The target was the phosphate ABC transporter substrate-binding protein from Alteromonas.

Target sequence: MKTHTLLLAILFVTFASFARCDEVIIVANLEAQEAPTEKWQIRDIFMGNSSDWDIEPVGLHPSNTARAIFNTKFIALTESRIQGYWAQMRFSGRKTPPKEFRSQEEALAYVLNNKNSMTYVLSNTEVPQGLVVLFKGQ

Starting binder sequence: SFDARKFSPRVVRAVRRAARRARRRRRRGELRNTDLDLVFALFDALDEVGLYDTLSDEELNELYSELKRLVAQ

All structures, and all gains, losses and ties in binding, were computed rather than measured.

## Design 1: positions 36 and 39

The predicted effect of phenylalanine in place of Leu36 and leucine in place of Val39 was to leave binding about the same. Both larger side chains, in the binder's second helix, kept their contacts and reached further, Phe36 to target Leu77 and Leu39 to target Gln88 and Met89. Possibly offsetting this, binder Asp35 lost its salt bridge to target Lys95, and binder Tyr64 left target Met89. The starting binder remained the reference, the best design so far.

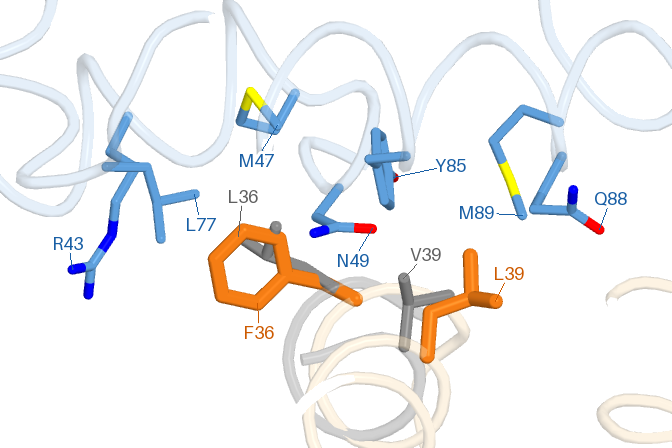
Phenylalanine in place of Leu36 and leucine in place of Val39 near target Met47, Leu77 and Tyr85, with old side chains gray, new ones orange and target residues blue. In every panel, a dashed line is a polar contact in that particular model; some don't hold up in repeat predictions, and the text doesn't count them.

## Design 2: position 35

The variant with asparagine in place of Asp35 was predicted to bind more weakly than the reference. Asp35 had rested against target Met89 and paired with target Lys95. A neutral amide cannot form that salt bridge, a possible cause, although the variant could not be reliably placed on the target.

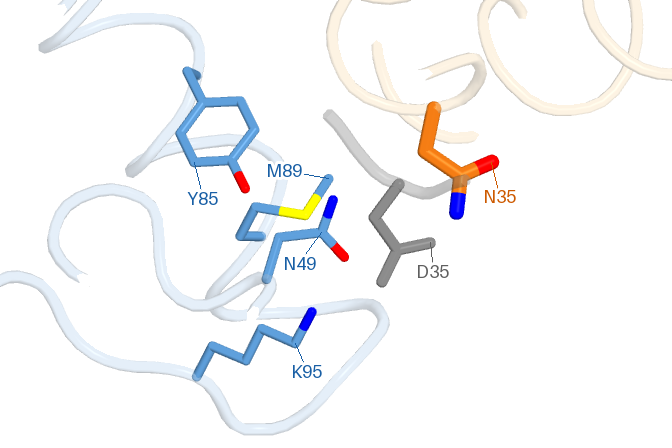
Asparagine in place of Asp35, with target Met89 and Lys95.

## Design 3: positions 33, 58 and 68

With glutamine in place of Asn33, threonine in place of Glu58 and serine in place of Lys68, the binder was expected to bind less tightly. Loop residue Asn33 had hydrogen-bonded to target Asn49, while in the third helix Glu58 had touched target Phe91 and Lys68 had faced the like charge of target Arg94. Removing that possible repulsion was evidently not enough. The binding arrangement became uncertain, and no single change could be blamed.

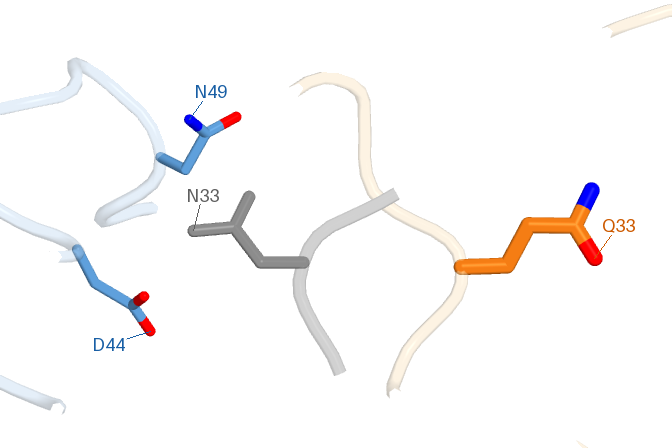
Glutamine in place of Asn33, overlaid on the earlier pose, with target Asp44 and Asn49.

## Design 4: position 60

When arginine was put in place of Leu60, the binder was predicted to bind about equally well. Either side chain only grazed target Gln88 from the third helix. Binder Arg32 and Asn33 lost their contacts with target Trp40 and Asn49, respectively, at no apparent cost. The change was not kept.

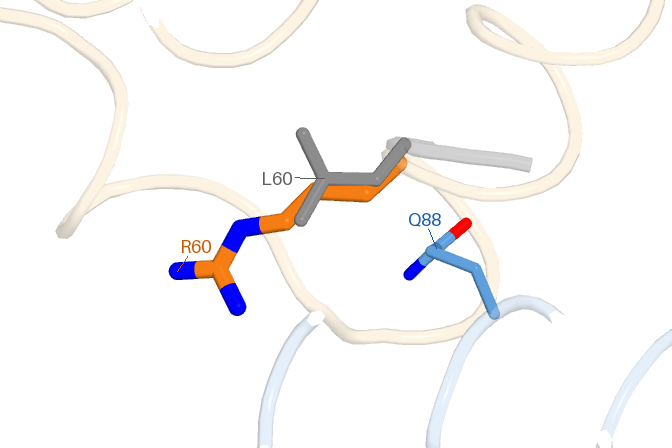
Arginine in place of Leu60, with target Gln88.

## Design 5: positions 43 and 60

The computed effect of leucine in place of Phe43 and isoleucine in place of Leu60 was to weaken binding. Binder Phe43 had lain across target Arg81, Gly84 and Gln88, whereas Leu60 was marginal. Loss of the flat ring was the likelier cause, but the changes were not separated and no dependable pose emerged.

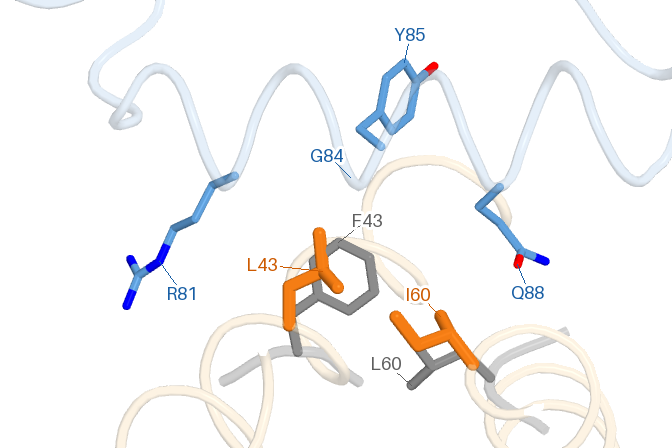
Leucine in place of Phe43 and isoleucine in place of Leu60, with target Arg81, Gly84 and Gln88.

## Design 6: positions 36, 39 and 40

The variant with phenylalanine in place of Leu36, leucine in place of Val39 and methionine in place of Phe40 was predicted to bind far more strongly. It differed from Design 1 only by Met40, which therefore accounted for the gain in this background. Met40 kept the old ring's contacts with target Leu77 and Tyr85 but not Arg81. Since contacts were lost, including the bridge from binder Asp35 to target Lys95, the benefit may have come from a flexible side chain fitting better beside Phe36. This design became the reference.

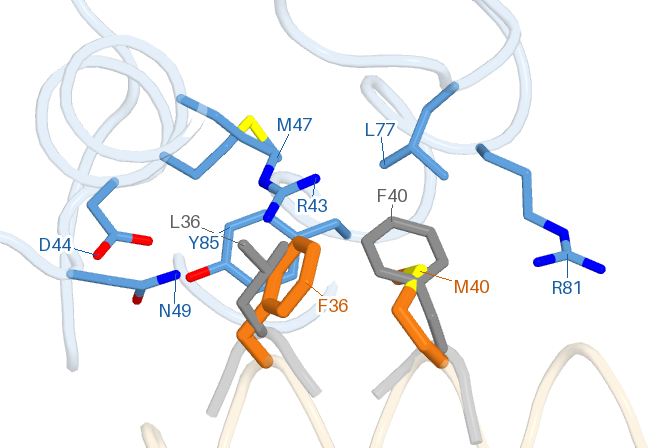
Phenylalanine in place of Leu36 and methionine in place of Phe40, with target Met47, Leu77, Arg81 and Tyr85.

## Design 7: position 60

With arginine in place of Leu60, now on the new reference, the binder was expected to bind less tightly. Position 60 still only brushed target Gln88, and binder Phe36 gained a contact with target Arg43. The contacts did not explain why a previously neutral change now carried a cost.

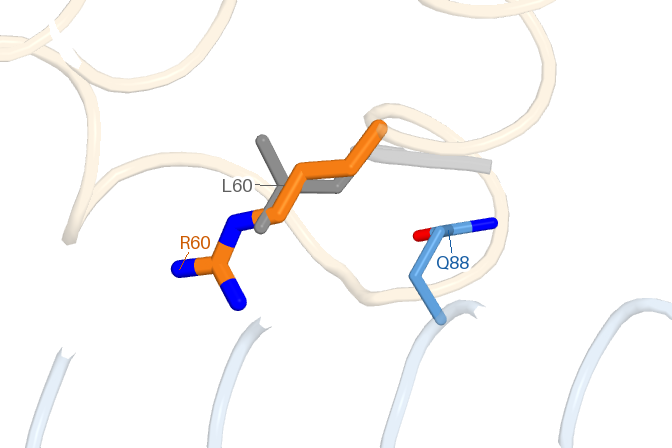
Arginine in place of Leu60, beside target Gln88.

## Design 8: positions 36, 43 and 57

When isoleucine was put in place of Phe36, methionine in place of Phe43 and glutamate in place of Asp57, predicted binding was far worse. Ile36 touched target Arg43 but lost Leu77, and Met43 lost target Tyr85. Glu57, in the third helix, traded a backbone hydrogen bond with target Gln88 for contact with Phe91. Together these losses apparently outweighed new polar links from binder Asn33 to target Asp44 and from binder Asp35 to target Lys95.

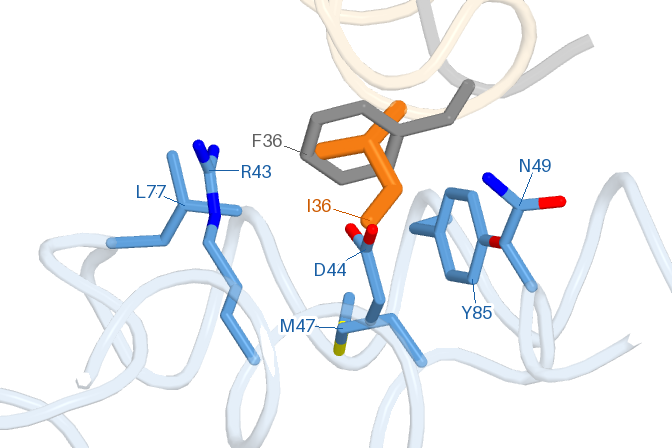
Isoleucine in place of Phe36, with target Arg43, Met47, Leu77 and Tyr85.

## Design 9: position 26

The predicted effect of isoleucine in place of Arg26 was to strengthen binding. Neither residue, in the first helix, made lasting contact with the target, although binder Phe36 gained packing against target Arg43. The benefit was presumably indirect, perhaps from less positive charge or a subtle shift in the fold. This design became the reference.

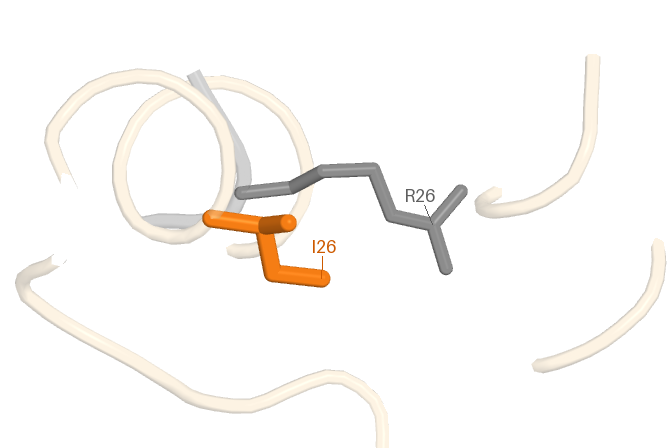
Isoleucine in place of Arg26, with no target residue close enough to show.

## Design 10: positions 36, 47 and 58

The variant with methionine in place of Phe36, tryptophan in place of Asp47 and tyrosine in place of Glu58 was expected to bind far more weakly. Met36 retained target Met47 and Tyr85 but lost Arg43, Asn49 and Leu77. Trp47 gave up a salt bridge to target Arg81 and found no steady partner, while Tyr58 simply preserved contact with target Phe91. Both the reduced packing and the lost charge pair plausibly contributed.

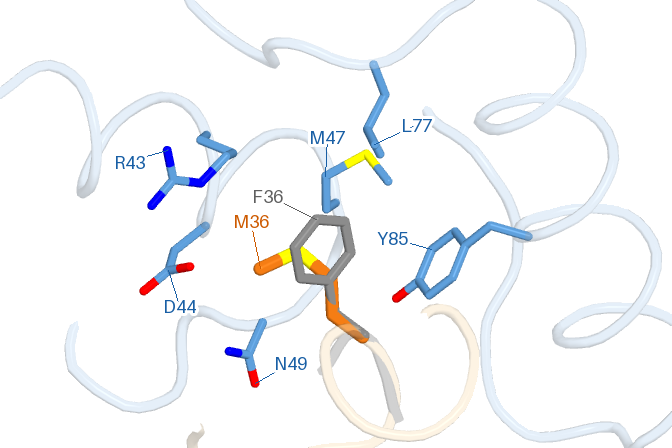
Methionine in place of Phe36, with target Arg43, Met47, Asn49, Leu77 and Tyr85.

## Design 11: position 11

With alanine in place of Val11, the binder was predicted to bind about as tightly as the reference. This first-helix position had no steady target contact before or after, consistent with its tolerating a smaller side chain. The change was not kept.

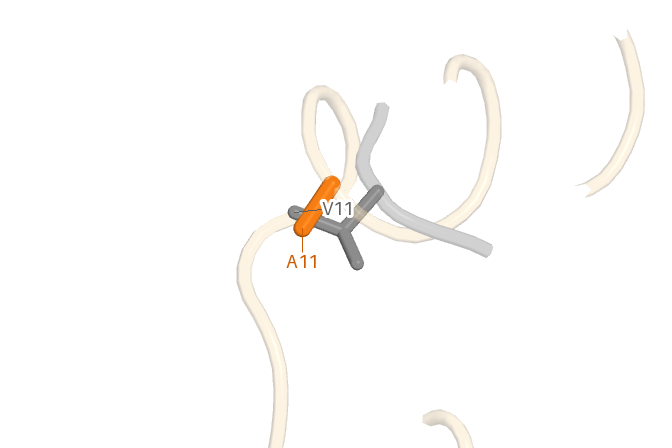
Alanine in place of Val11, with no target residue within drawing range.

## Design 12: positions 40 and 47

When alanine was put in place of Met40 and serine in place of Asp47, modelled binding was far worse. Ala40 lost target Tyr85 and scarcely reached Leu77, probably leaving a hydrophobic gap. Ser47 offered target Arg81 a hydrogen bond where there had been a salt bridge. Binder Glu58 also left target Phe91. The cost could not be divided between the changes.

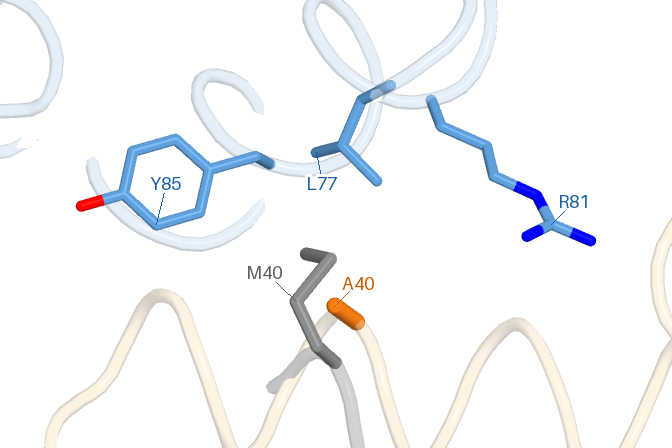
Alanine in place of Met40, with target Leu77, Arg81 and Tyr85.

## Design 13: position 43

The computed effect of tryptophan in place of Phe43 was to weaken binding. The larger ring kept target Arg81, Gly84 and Tyr85 and added Gln88, so lost contacts were not the explanation. The surface over the glycine may have suited the shape of a phenyl ring better.

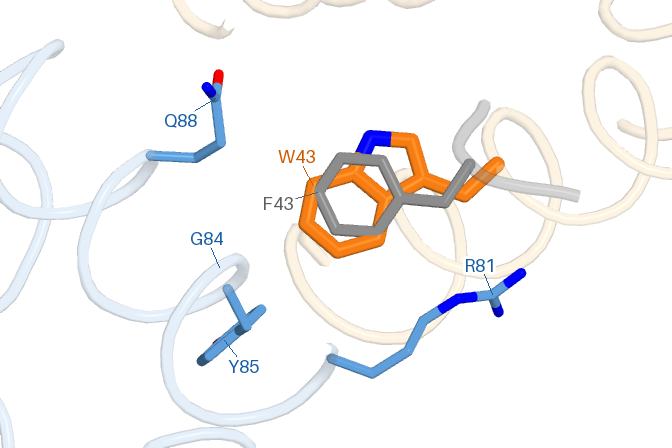
Tryptophan in place of Phe43, with target Arg81, Gly84, Tyr85 and Gln88.

## Design 14: positions 39, 57 and 58

The variant with phenylalanine in place of Leu39, asparagine in place of Asp57 and lysine in place of Glu58 was predicted to bind far more weakly. All kept their partners, and Asn57 added a hydrogen bond to target Gln88. However, binder Phe43 lost target Gly84 and Tyr85, and binder Asp35 switched from target Arg94 to Lys95. Crowding by Phe39, or the loss of negative charge near a basic surface, could have been responsible.

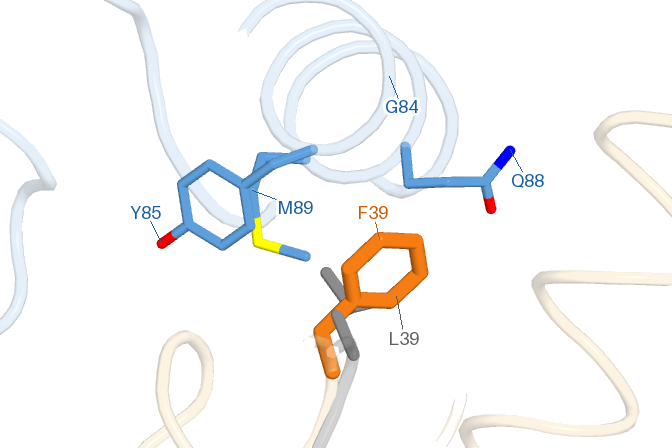
Phenylalanine in place of Leu39, with target Gly84, Tyr85 and Gln88.

## Design 15: positions 43 and 61

With tyrosine in place of Phe43 and aspartate in place of Asn61, the binder was expected to bind far less tightly. Tyr43 hydrogen-bonded to the backbone of target Gly84 but lost Tyr85. Asp61, in the third helix, kept target Phe91 but lost the backbone hydrogen bond with Gln88. Binder Asp35 also parted from target Arg94. The new polar contact apparently could not compensate.

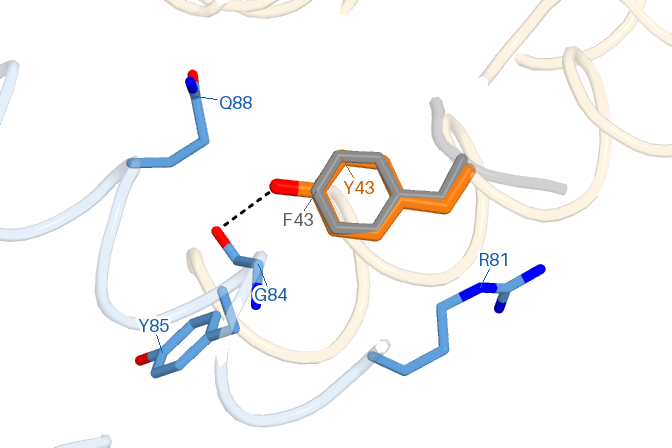
Tyrosine in place of Phe43, with target Arg81, Gly84 and Tyr85.

## Design 16: position 40

When tryptophan was put in place of Met40, predicted binding was far worse. Met40 had nestled against target Leu77 and Tyr85, whereas the variant had no reliable placement. Together with the earlier advantage of methionine over phenylalanine, this suggested a site poorly suited to bulky, rigid rings.

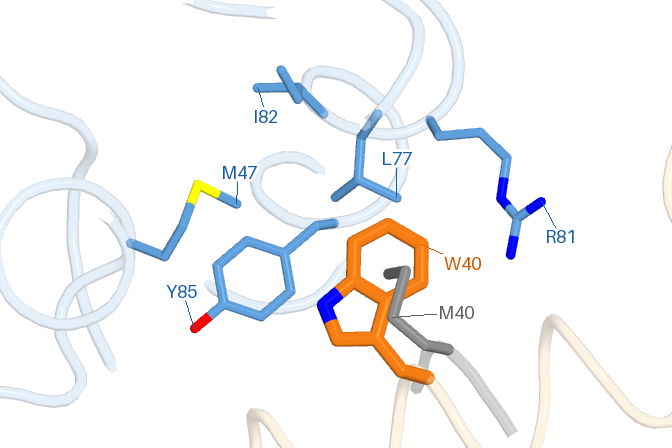
Tryptophan in place of Met40, with target Leu77, Arg81, Ile82 and Tyr85.

## Design 17: positions 43 and 44

The predicted effect of valine in place of Phe43 and glutamate in place of Asp44 was to weaken binding greatly. The short Val43 retained only target Arg81, losing Gly84 and Tyr85. Binder Glu44, despite keeping the charge, lost the salt bridge to target Arg81, suggesting that side-chain length mattered. Either change could have caused the decline.

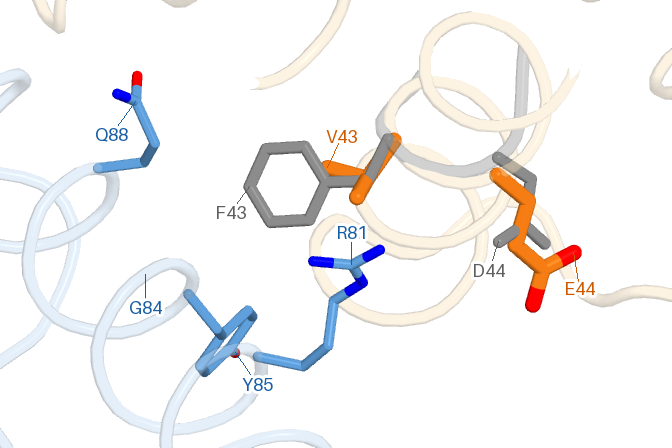
Valine in place of Phe43 and glutamate in place of Asp44, with target Arg81, Gly84 and Tyr85.

## Design 18: positions 45 and 67

The variant with glycine in place of Ala45 and phenylalanine in place of Leu67 was predicted to bind more strongly. Neither position, in the second and third helices respectively, steadily touched the target. Binder Tyr52 nevertheless gained contact with target Arg81, and binder Asp57 with target Ala87, while binder Phe43 lost target Tyr85. The pair may have adjusted how the helices sat together, though neither change was tested alone. This design became the reference.

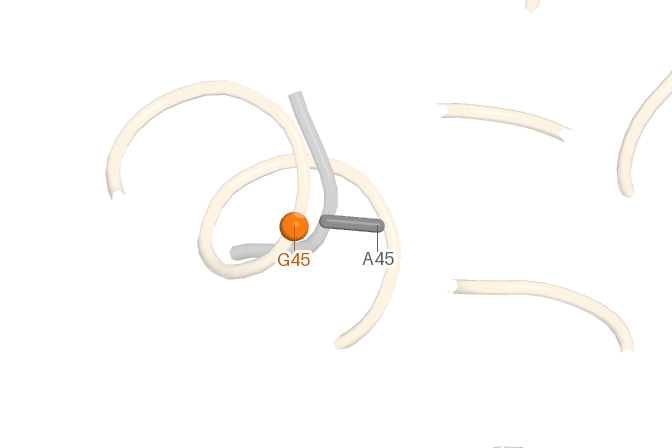
Glycine in place of Ala45, with no target residue near enough to appear.

## Design 19: position 64

With leucine in place of Tyr64, the binder was expected to bind far less tightly. Both residues only skimmed target Gln88, but binder Asp57 lost target Ala87 and Phe91. The tyrosine may therefore have helped position the third helix.

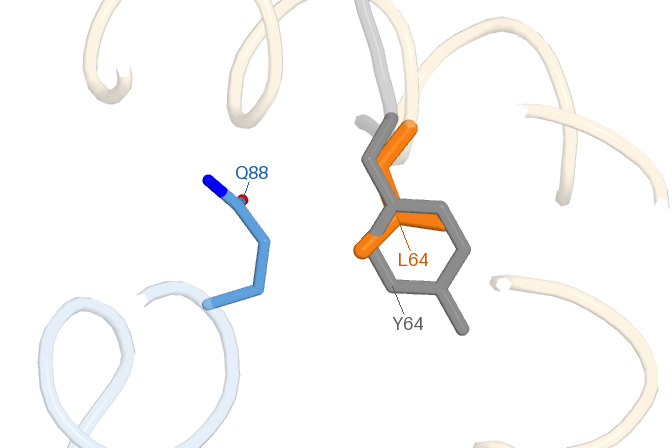
Leucine in place of Tyr64, with target Gln88.

## Overall result

Design 18 was the best, with a confidently modelled interface and far stronger predicted binding than the starting binder. It carried the changes to Ile26, Phe36, Leu39, Met40, Gly45 and Phe67.

Final binder sequence: SFDARKFSPRVVRAVRRAARRARRRIRRGELRNTDFDLLMALFDGLDEVGLYDTLSDEELNELYSEFKRLVAQ

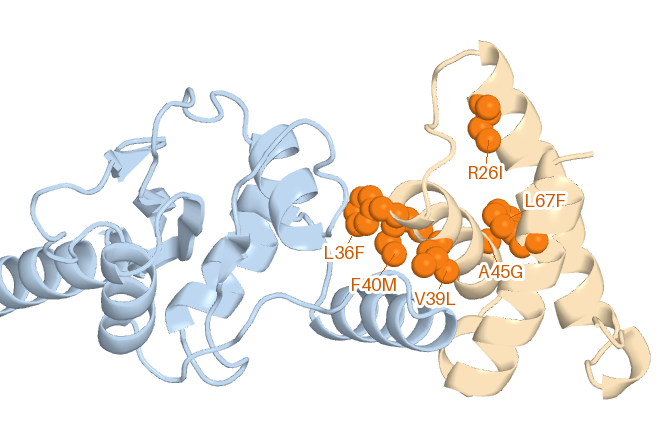
The final complex, with the target pale blue, the binder pale orange and side chains that differ from the start as orange spheres.

The predictions favored a hydrophobic face on the binder's second helix, fitted to the target surface around Met47, Leu77, Gly84 and Tyr85. Flexible methionine at binder position 40 gave the clearest gain, in the company of Phe36 and Leu39, and aromatic rings there were disfavored. Binder position 43 favored phenylalanine over target Arg81 and Gly84, since every design that replaced it fared worse, although only tryptophan was tested alone.

Around that core, the predictions favored aspartates at binder positions 44 and 47 for target Arg81, and at position 35 for target Arg94 or Lys95. They also favored keeping binder Asp57 and Asn61 against target Gln88 and Phe91, with Tyr64 as likely support. Ile26 and the pair of Gly45 and Phe67 appeared to help the binder indirectly. The changes to avoid were removing those acidic groups, shrinking the core side chains, or adding bulk merely to reach more of the target.